The target is the bacterial ribosomal silencing factor RsfS.

Target sequence: MSFSYQIAKKASKLAFSKKAEDILIIEIKDLTSISDYFVICTANSAIHAKTIYETILDGFISEEKPYRTEGLNNSSWIIMDYVNVVIHIFQEKERNYYSIERLWDDGNFEKFKNVE

Starting nanobody sequence: QVQLQESGGGLVMTGGSLRLSCAVSGRTKGTGTIAWFRQAPGKEREFVSGMRWFADSTYSADSVKDRFTISRDKTKNTVYLQMNSLKPEDTAVYYCAAILRFSPEPLYGPEDYDYWGQGTQVTVSS

Modelled complex:
């Protein structure tokens, strides 16, 4: 299990702990050089999106800081860029409008489930 | 990785029109935004118009938003800048630029873009 995948799984677990919906891990390392993984999830409000953001940020506080964070002001689409893993937190309308996961139809998709 | 090639520049009279083309090639998967910038002699590069590659959303500088239109041809991997009602102050070298990341906000600064074309000269005469 790669280091980048472990980061993606940890981010997914943190998002799940705050009831993020439709959490998706996409492996893109063989398709592009921008990152190894996307983690995409859905929030039901700006406050919910910010909560997910803060939870992920705090969960990595002793390990890594994001290289770049965007979209916090209105929280309709928050990006946390950890270089090898990019986390996308969308409100539902923006998730559906941009549908960025469709760009990676030939990638490896994993729907996150919190299983034992 | 991404290569950009502008074309369509030239000399045009005030009030005329031009259409610039930007051919996009190379490893384009993951391209987030493609934008047009321009640089007049002695001035800094300034944002003109941009679009999200994946969602067809567009945005333009206030000074050109009612005269210039950015668009794309998905079958040719080409981005266009249609420039109407041209003025002498539109005279500049026009550059196509791209970035391989997604952004929830418009990207207006040249420092936000990693890949640049060679530029095409647009000259608007009185």
């Amino acid at each position: 299990m790669s280091f980048s995948y472990q980061i993606a799984k940890k981010a997914s677990k943190l998002a799940f702990s705050k009831k993020a919906e439709d959490i998706l891990i996409i492996e893109i390392k063989d398709l592009t050089s921008i990152s190894d993984y996307f983690v995409i999830c859905t929030a039901n409000s700006a406050i919910h999106a910010k909560t997910i953001y803060e939870t992920i940020l705090d969960g990595f506080i002793s390990e890594e800081k994001p290289y770049r964070t965007e979209g916090l002001n209105n929280s309709s689409w928050i990006i946390m860029d950890y270089v090898n893993v990019v986390i996308h937190i969308f409100q539902e309308k923006e998730r559906n409008y941009y549908s960025i996961e469709r760009l990676w139809d030939d990638g490896n998709f994993e729907k996150f489930k919190n299983v034992e | 990785q991404v290569q950009l090639q502008e074309s369509g520049g030239g000399l045009v009279m005030t009030g005329g029109s031009l259409r610039l083309s930007c051919a996009v090639s190379g490893r384009t998967k993951g391209t987030g935004t493609i934008a047009w910038f321009r640089q007049a002699p002695g001035k800094e590069r300034e944002f003109v118009s941009g679009m999200r590659w994946f969602a067809d959303s567009t945005y333009s500088a206030d000074s050109v938003k009612d005269r210039f239109t950015i668009s794309r041809d998905k079958t040719k991997n080409t981005v266009y800048l249609q420039m109407n009602s041209l003025k002498p102050e539109d005279t500049a070298v026009y550059y196509c630029a791209a970035i391989l990341r997604f952004s929830p906000e418009p990207l207006y600064g040249p420092e936000d873009y990693d890949y640049w074309g060679q530029g095409t000269q647009v000259t608007v005469s009185s």

Every structure here is predicted, and every outcome comes from comparing computed interfaces rather than from measurement.

## Trial 1: positions 103 and 104

The binder takes two mutations, S to K at position 103 and P to I at position 104, and predicted binding suffers. In the CDR3 loop, K103 replaces serine's hydrogen bond to target E70 with a salt bridge, but sits near the like-charged target R68. I104 gains a backbone hydrogen bond to E70 and loses touch with target G71, while binder R52 and F54 also lose contacts. Either mutation could be responsible, and neither is kept.

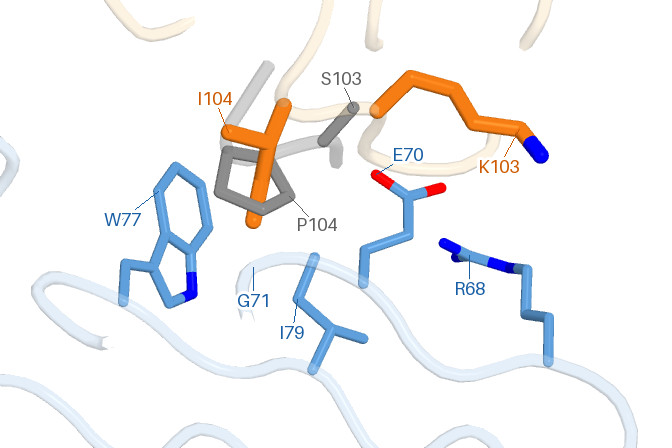
Binder S103 to K and P104 to I beside target R68, E70 and W77, with old side chains gray, new ones orange and target residues blue. Here and below, any dashes link polar atoms that lie close in one sampled model; the description keeps to bonds found in a majority of the models.

## Trial 2: position 99

With I to H at position 99, computed binding comes out weaker than for the best design so far, still the starting one. Neither side chain at this CDR3 position steadily touches the target, yet binder R101 loses its salt bridge with target E70. The effect is probably indirect, perhaps through the loop's shape.

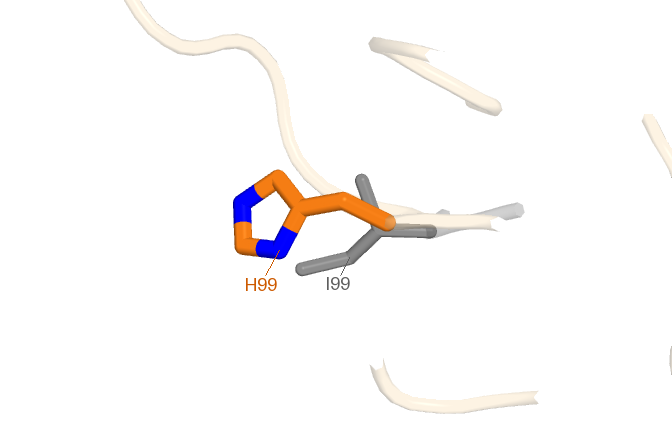
Binder I99 to H, with no target residue near enough to draw.

## Trial 3: positions 55 and 103

Modeling suggests that, with A to P at position 55 and S to R at position 103, the binder loses much of its affinity. Originally A55, in CDR2, rests against target Y98, and S103 hydrogen bonds to target E70. The variant cannot be placed reliably. Proline may strain CDR2, or arginine may repel target R68, but the effects cannot be separated.

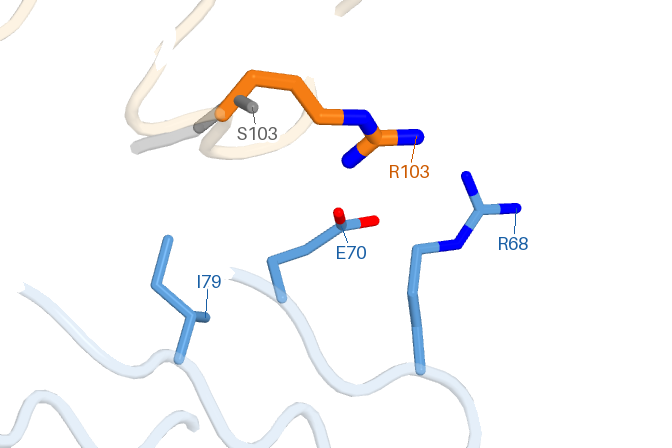
Binder S103 to R beside target R68, E70 and I79.

## Trial 4: position 52

Change R to S at position 52 and the nanobody ends up a far weaker binder in the prediction. R52, in CDR2, lies against target Y98 and hydrogen bonds to it. Serine is probably too short to do the same, though the new complex is too uncertain to confirm this.

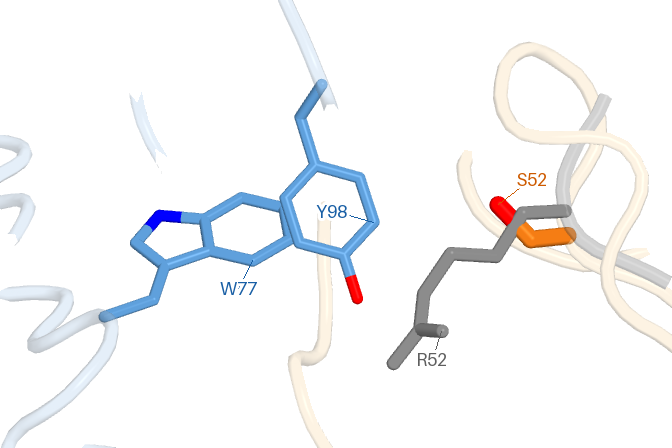
Binder R52 to S beside target W77 and Y98.

## Trial 5: position 101

The variant with R to T at position 101 is expected to bind far less tightly than the best design so far. R101, in CDR3, forms a salt bridge with target E70 and lies along target R68 despite their like charges. Threonine has neither the reach nor the charge, which may explain why no dependable binding arrangement emerges.

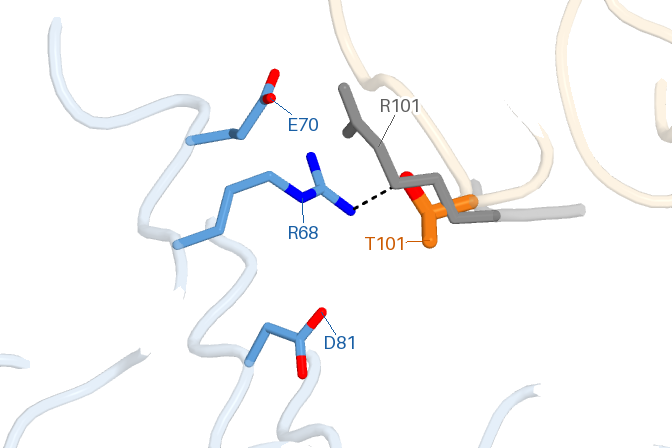
Binder R101 to T beside target R68, E70 and D81.

## Trial 6: position 29

The binder is changed from K to V at position 29, and a large predicted loss of binding follows. K29, in CDR1, makes a salt bridge with target D106, leans on target W104, and forms hydrogen bonds involving backbone atoms with target T32 and L103. The variant's placement is uncertain, but a short, branched valine is unlikely to replace a long chain with a charged tip.

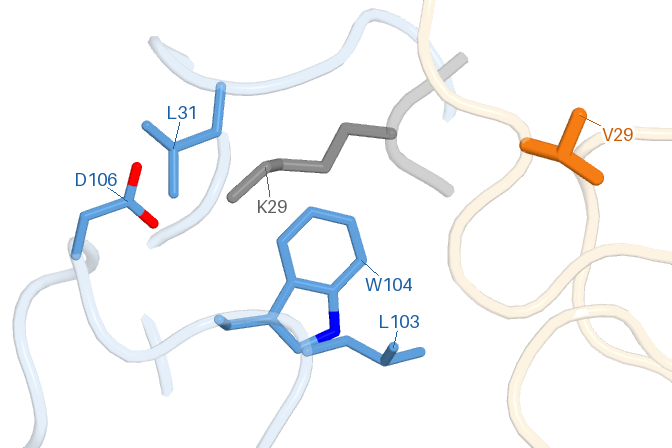
Binder K29 to V, laid onto the earlier design's pose, beside target L103, W104 and D106.

## Trial 7: position 101

With R to D at position 101, modeled binding comes out far weaker, and the complex is poorly defined. Aspartate might seem a good partner for target R68, but it puts a negative charge where arginine paired with target E70. Repulsion, lost length or both could be the cause.

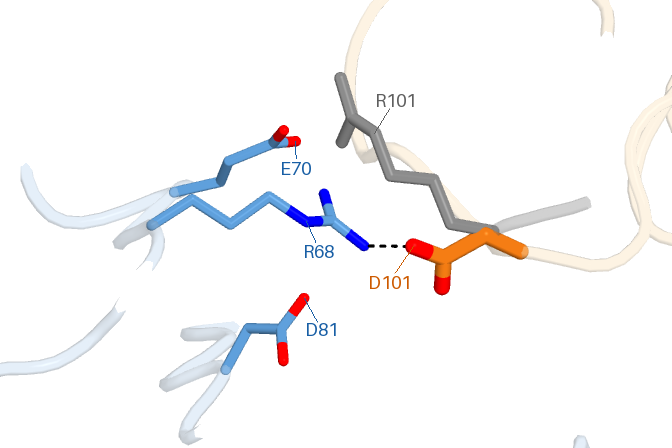
Binder R101 to D beside target R68, E70 and D81.

## Trial 8: position 101

Modeling suggests that R to P at position 101 costs the binder much of its affinity. No trustworthy new contacts can be read. Proline restricts the backbone, but since threonine and aspartate also fare badly, the simplest inference is that all three lack arginine's reach toward target R68 and E70.

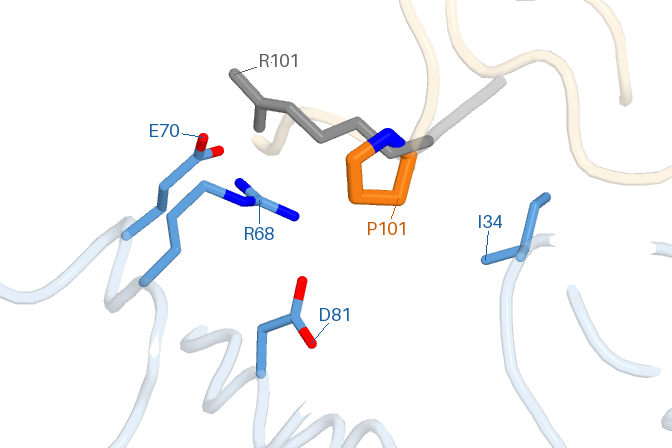
Binder R101 to P beside target I34, R68, E70 and D81.

## Trial 9: positions 29 and 54

Change K to L at position 29 and F to L at position 54, and the predicted result is a much weaker binder. F54, in CDR2, nestles among target W77, Y98, I100 and L103. Leucine offers that hydrophobic patch less surface, and at position 29 it cannot pair with target D106. The variant has no reliable placement, and either loss could matter.

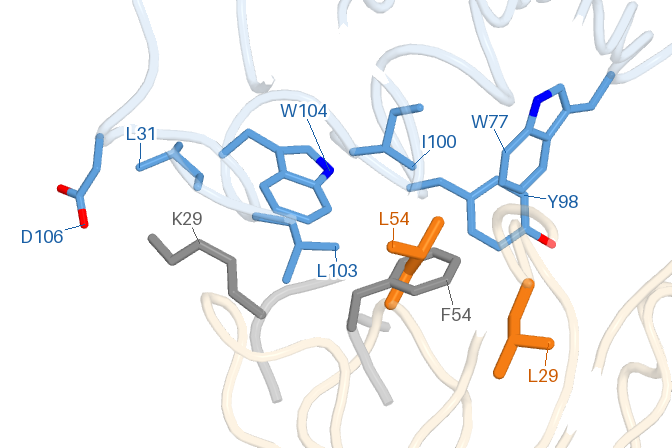
Binder K29 to L and F54 to L beside target W77, Y98, W104 and D106.

## Trial 10: position 102

The variant with F to W at position 102 is predicted to bind far less tightly. F102, in CDR3, occupies a largely hydrophobic pocket formed by target F38, W77, H88, I100, L103 and W104. Tryptophan may be too bulky for it, although the model cannot settle where this variant sits.

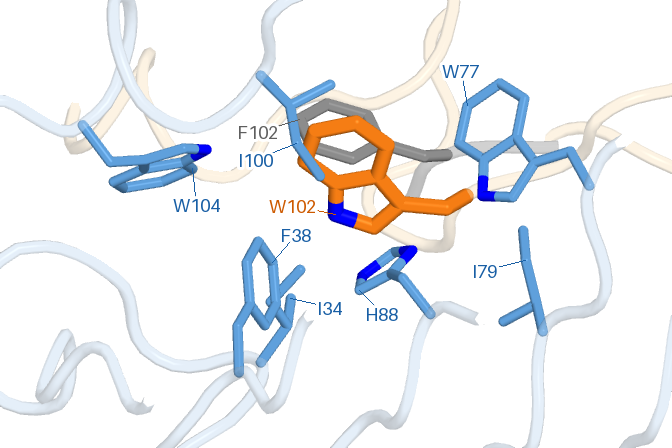
Binder F102 to W beside target F38, W77, H88 and W104.

## Trial 11: positions 54 and 105

The binder takes F to Y at position 54 and E to Y at position 105, and computed binding falls sharply. Tyrosine adds a hydroxyl where F54 meets the hydrophobic patch around target W77, and burying an unpaired polar group is costly. Binder E105 has no steady target contact but could influence CDR3. Without a credible structure, the cause stays open.

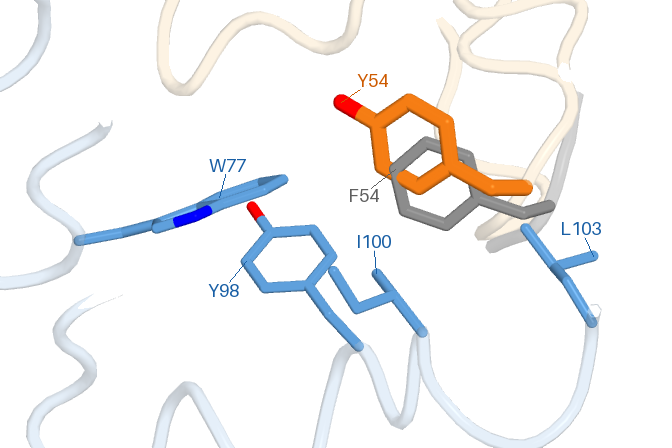
Binder F54 to Y beside target W77, Y98, I100 and L103.

## Trial 12: positions 54 and 103

With F to L at position 54 and S to H at position 103, predicted binding comes out far weaker. The mutations remove the aromatic ring next to target W77 and Y98, along with the small hydroxyl bonded to target E70. The new contacts are uncertain, and L54 again has a companion mutation, so its own effect is unknown.

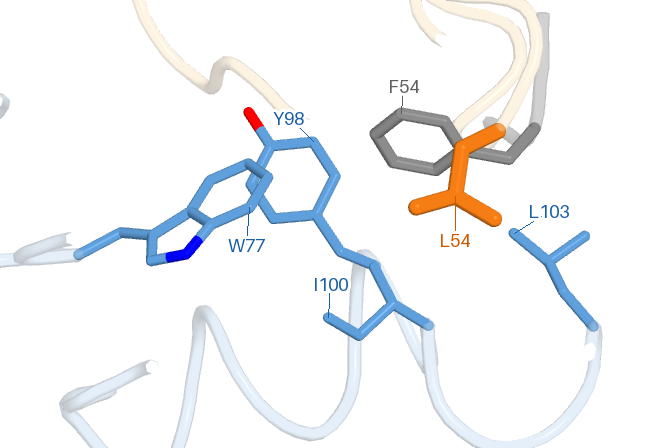
Binder F54 to L, laid onto the earlier design's pose, beside target W77, Y98, I100 and L103.

## Trial 13: positions 52 and 101

Modeling suggests a large loss of affinity upon R to T at position 52 and R to P at position 101. The arginines that reached target Y98 and E70 are gone, and no convincing complex forms. P101 is very damaging alone, so this says little about T52. The starting design remains the best design so far.

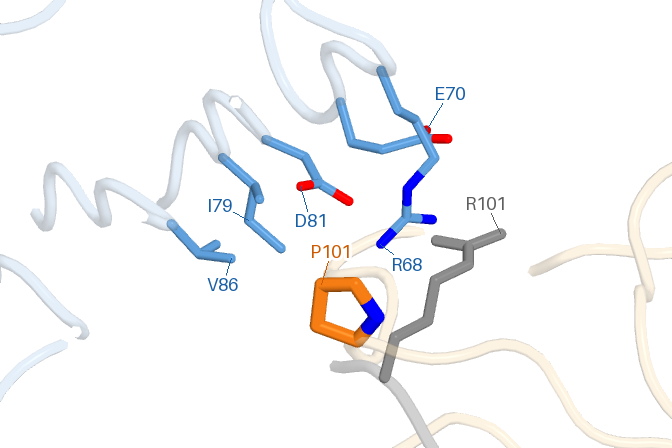
Binder R101 to P beside target R68, E70, I79 and D81.

## Trial 14: position 33

Change T to D at position 33 and the nanobody ends up a stronger binder in the prediction. Neither residue at this CDR1 position steadily touches the target. Elsewhere, binder R52 and S103 lose their hydrogen bonds to target Y98 and E70, and binder F102 loses contact with target I100. The contacts do not explain the gain. D33 is carried forward.

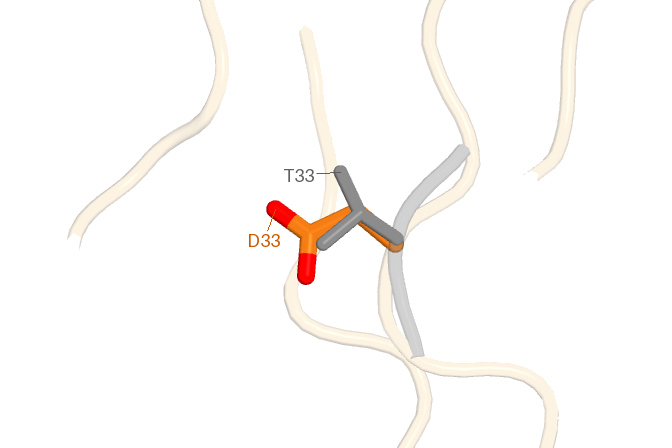
Binder T33 to D, with no target residue near enough to draw.

## Trial 15: position 102

The variant with F to L at position 102 is expected to bind about as well as the best design so far. Leucine keeps target W77 and L103, gives up F38, H88 and W104, and picks up target I100, which binder F54 loses. The pocket apparently tolerates a smaller hydrophobic residue, but with no gain, F102 stays.

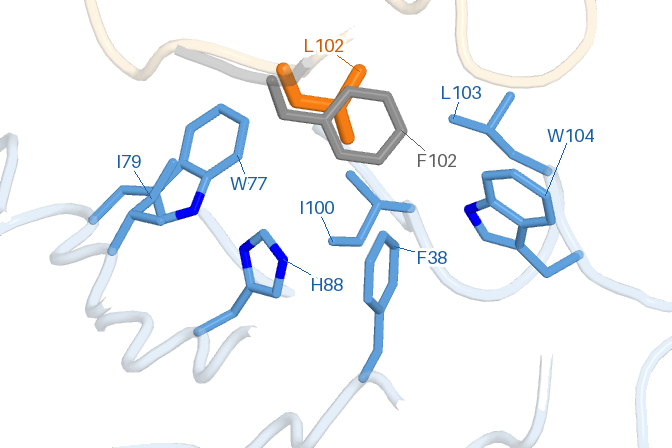
Binder F102 to L beside target F38, W77, I100 and L103.

## Trial 16: position 102

The binder, now carrying D33, is changed from F to W at position 102, and predicted binding drops steeply. Tryptophan keeps most pocket contacts, trading target H88 for I100, while binder F54 loses target I100. Leucine shares those changes without penalty, so the likelier problem is how the larger ring fits. F102 is retained.

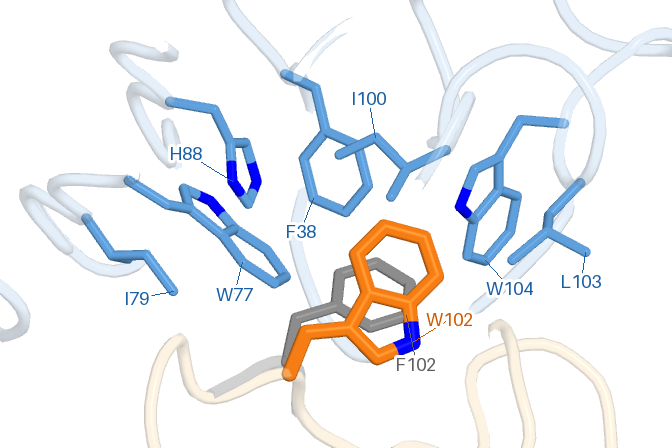
Binder F102 to W beside target F38, W77, H88 and I100.

## Trial 17: position 104

With P to V at position 104, computed binding comes out stronger than for the best design so far. Valine preserves proline's contacts with target E70, G71, W77 and I79 and adds a backbone hydrogen bond to E70. Unlike proline, it has a backbone NH to offer this target strand, a plausible source of the gain. Binder F102 gains a backbone hydrogen bond to target R68 and regains target I100. Meanwhile, binder F54 loses target I100 and L103, and binder R101 loses its salt bridge.

Isoleucine makes the same backbone bond in trial 1, so that loss may reflect its extra bulk or the accompanying K103. V104 is carried forward.

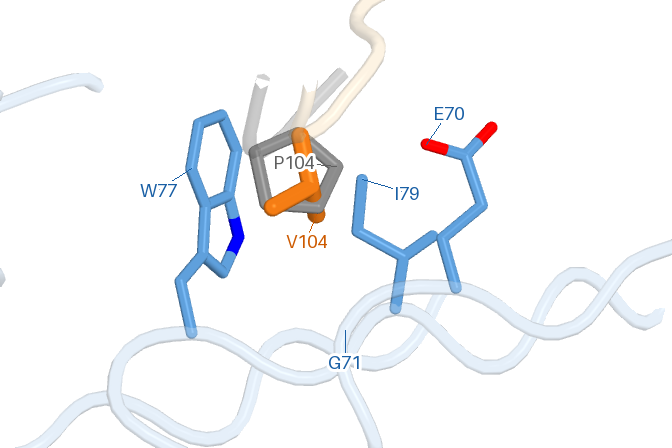
Binder P104 to V beside target E70, G71, W77 and I79.

## Trial 18: positions 30 and 55

Modeling suggests that, with G to S at position 30 and A to M at position 55, the binder gains affinity. The longer methionine keeps alanine's contact with target Y98 and also reaches Y97. Position 30 only grazes the target before and after, but its CDR1 neighbors shift: binder T31 now meets target I34 and W104, and binder K29 trades a hydrogen bond to target T32 for one to the backbone of target L103. Either mutation could supply the gain, and both are kept.

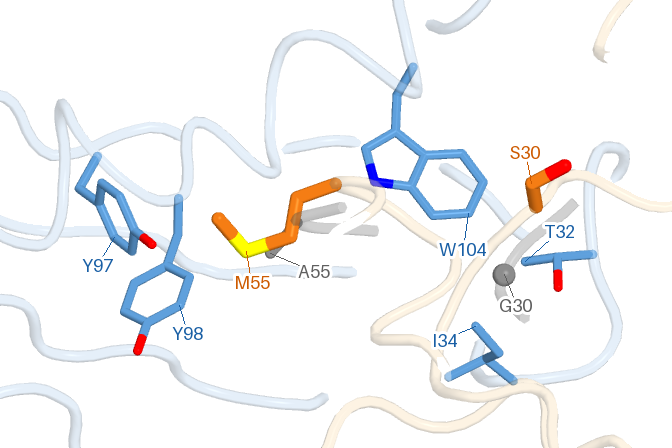
Binder G30 to S and A55 to M beside target I34, Y97, Y98 and W104.

## What the predictions favor

The best design overall carries S30, D33, M55 and V104. It is predicted to bind far better than the start, with a confidently modeled interface.

Final sequence: QVQLQESGGGLVMTGGSLRLSCAVSGRTKSTGDIAWFRQAPGKEREFVSGMRWFMDSTYSADSVKDRFTISRDKTKNTVYLQMNSLKPEDTAVYYCAAILRFSVEPLYGPEDYDYWGQGTQVTVSS

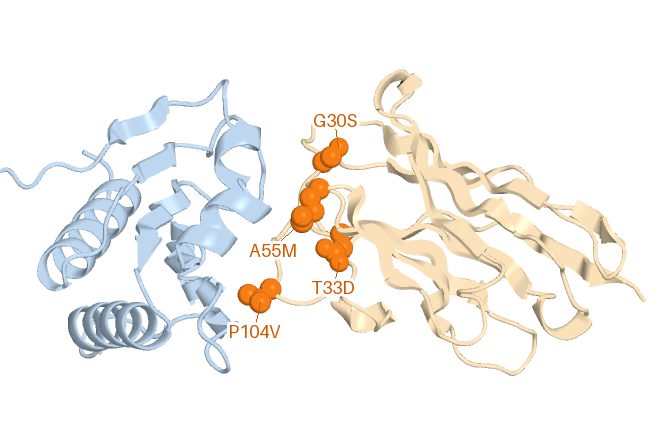
The whole final complex, with the target pale blue, the binder pale orange and side chains that differ from the start as orange spheres.

The predictions favor hydrophobic coverage around target W77. Binder position 102 suits phenylalanine or leucine, with F54 on the adjoining patch and M55 against target Y97 and Y98. Valine at binder position 104 combines compact packing with backbone bonding to target E70. Around this core, binder K29 pairs with target D106, binder T31 and L100 cover target I34, and binder R101 lies along target R68, where its length may matter more than its original salt bridge. Binder D33 helps without steady contact.

They disfavor, in the binder, tryptophan at 102, shorter replacements for R101, valine at 29, serine at 52 and histidine at 99. Replacing F54 or enlarging S103 also looks risky, though that evidence comes only from paired mutations.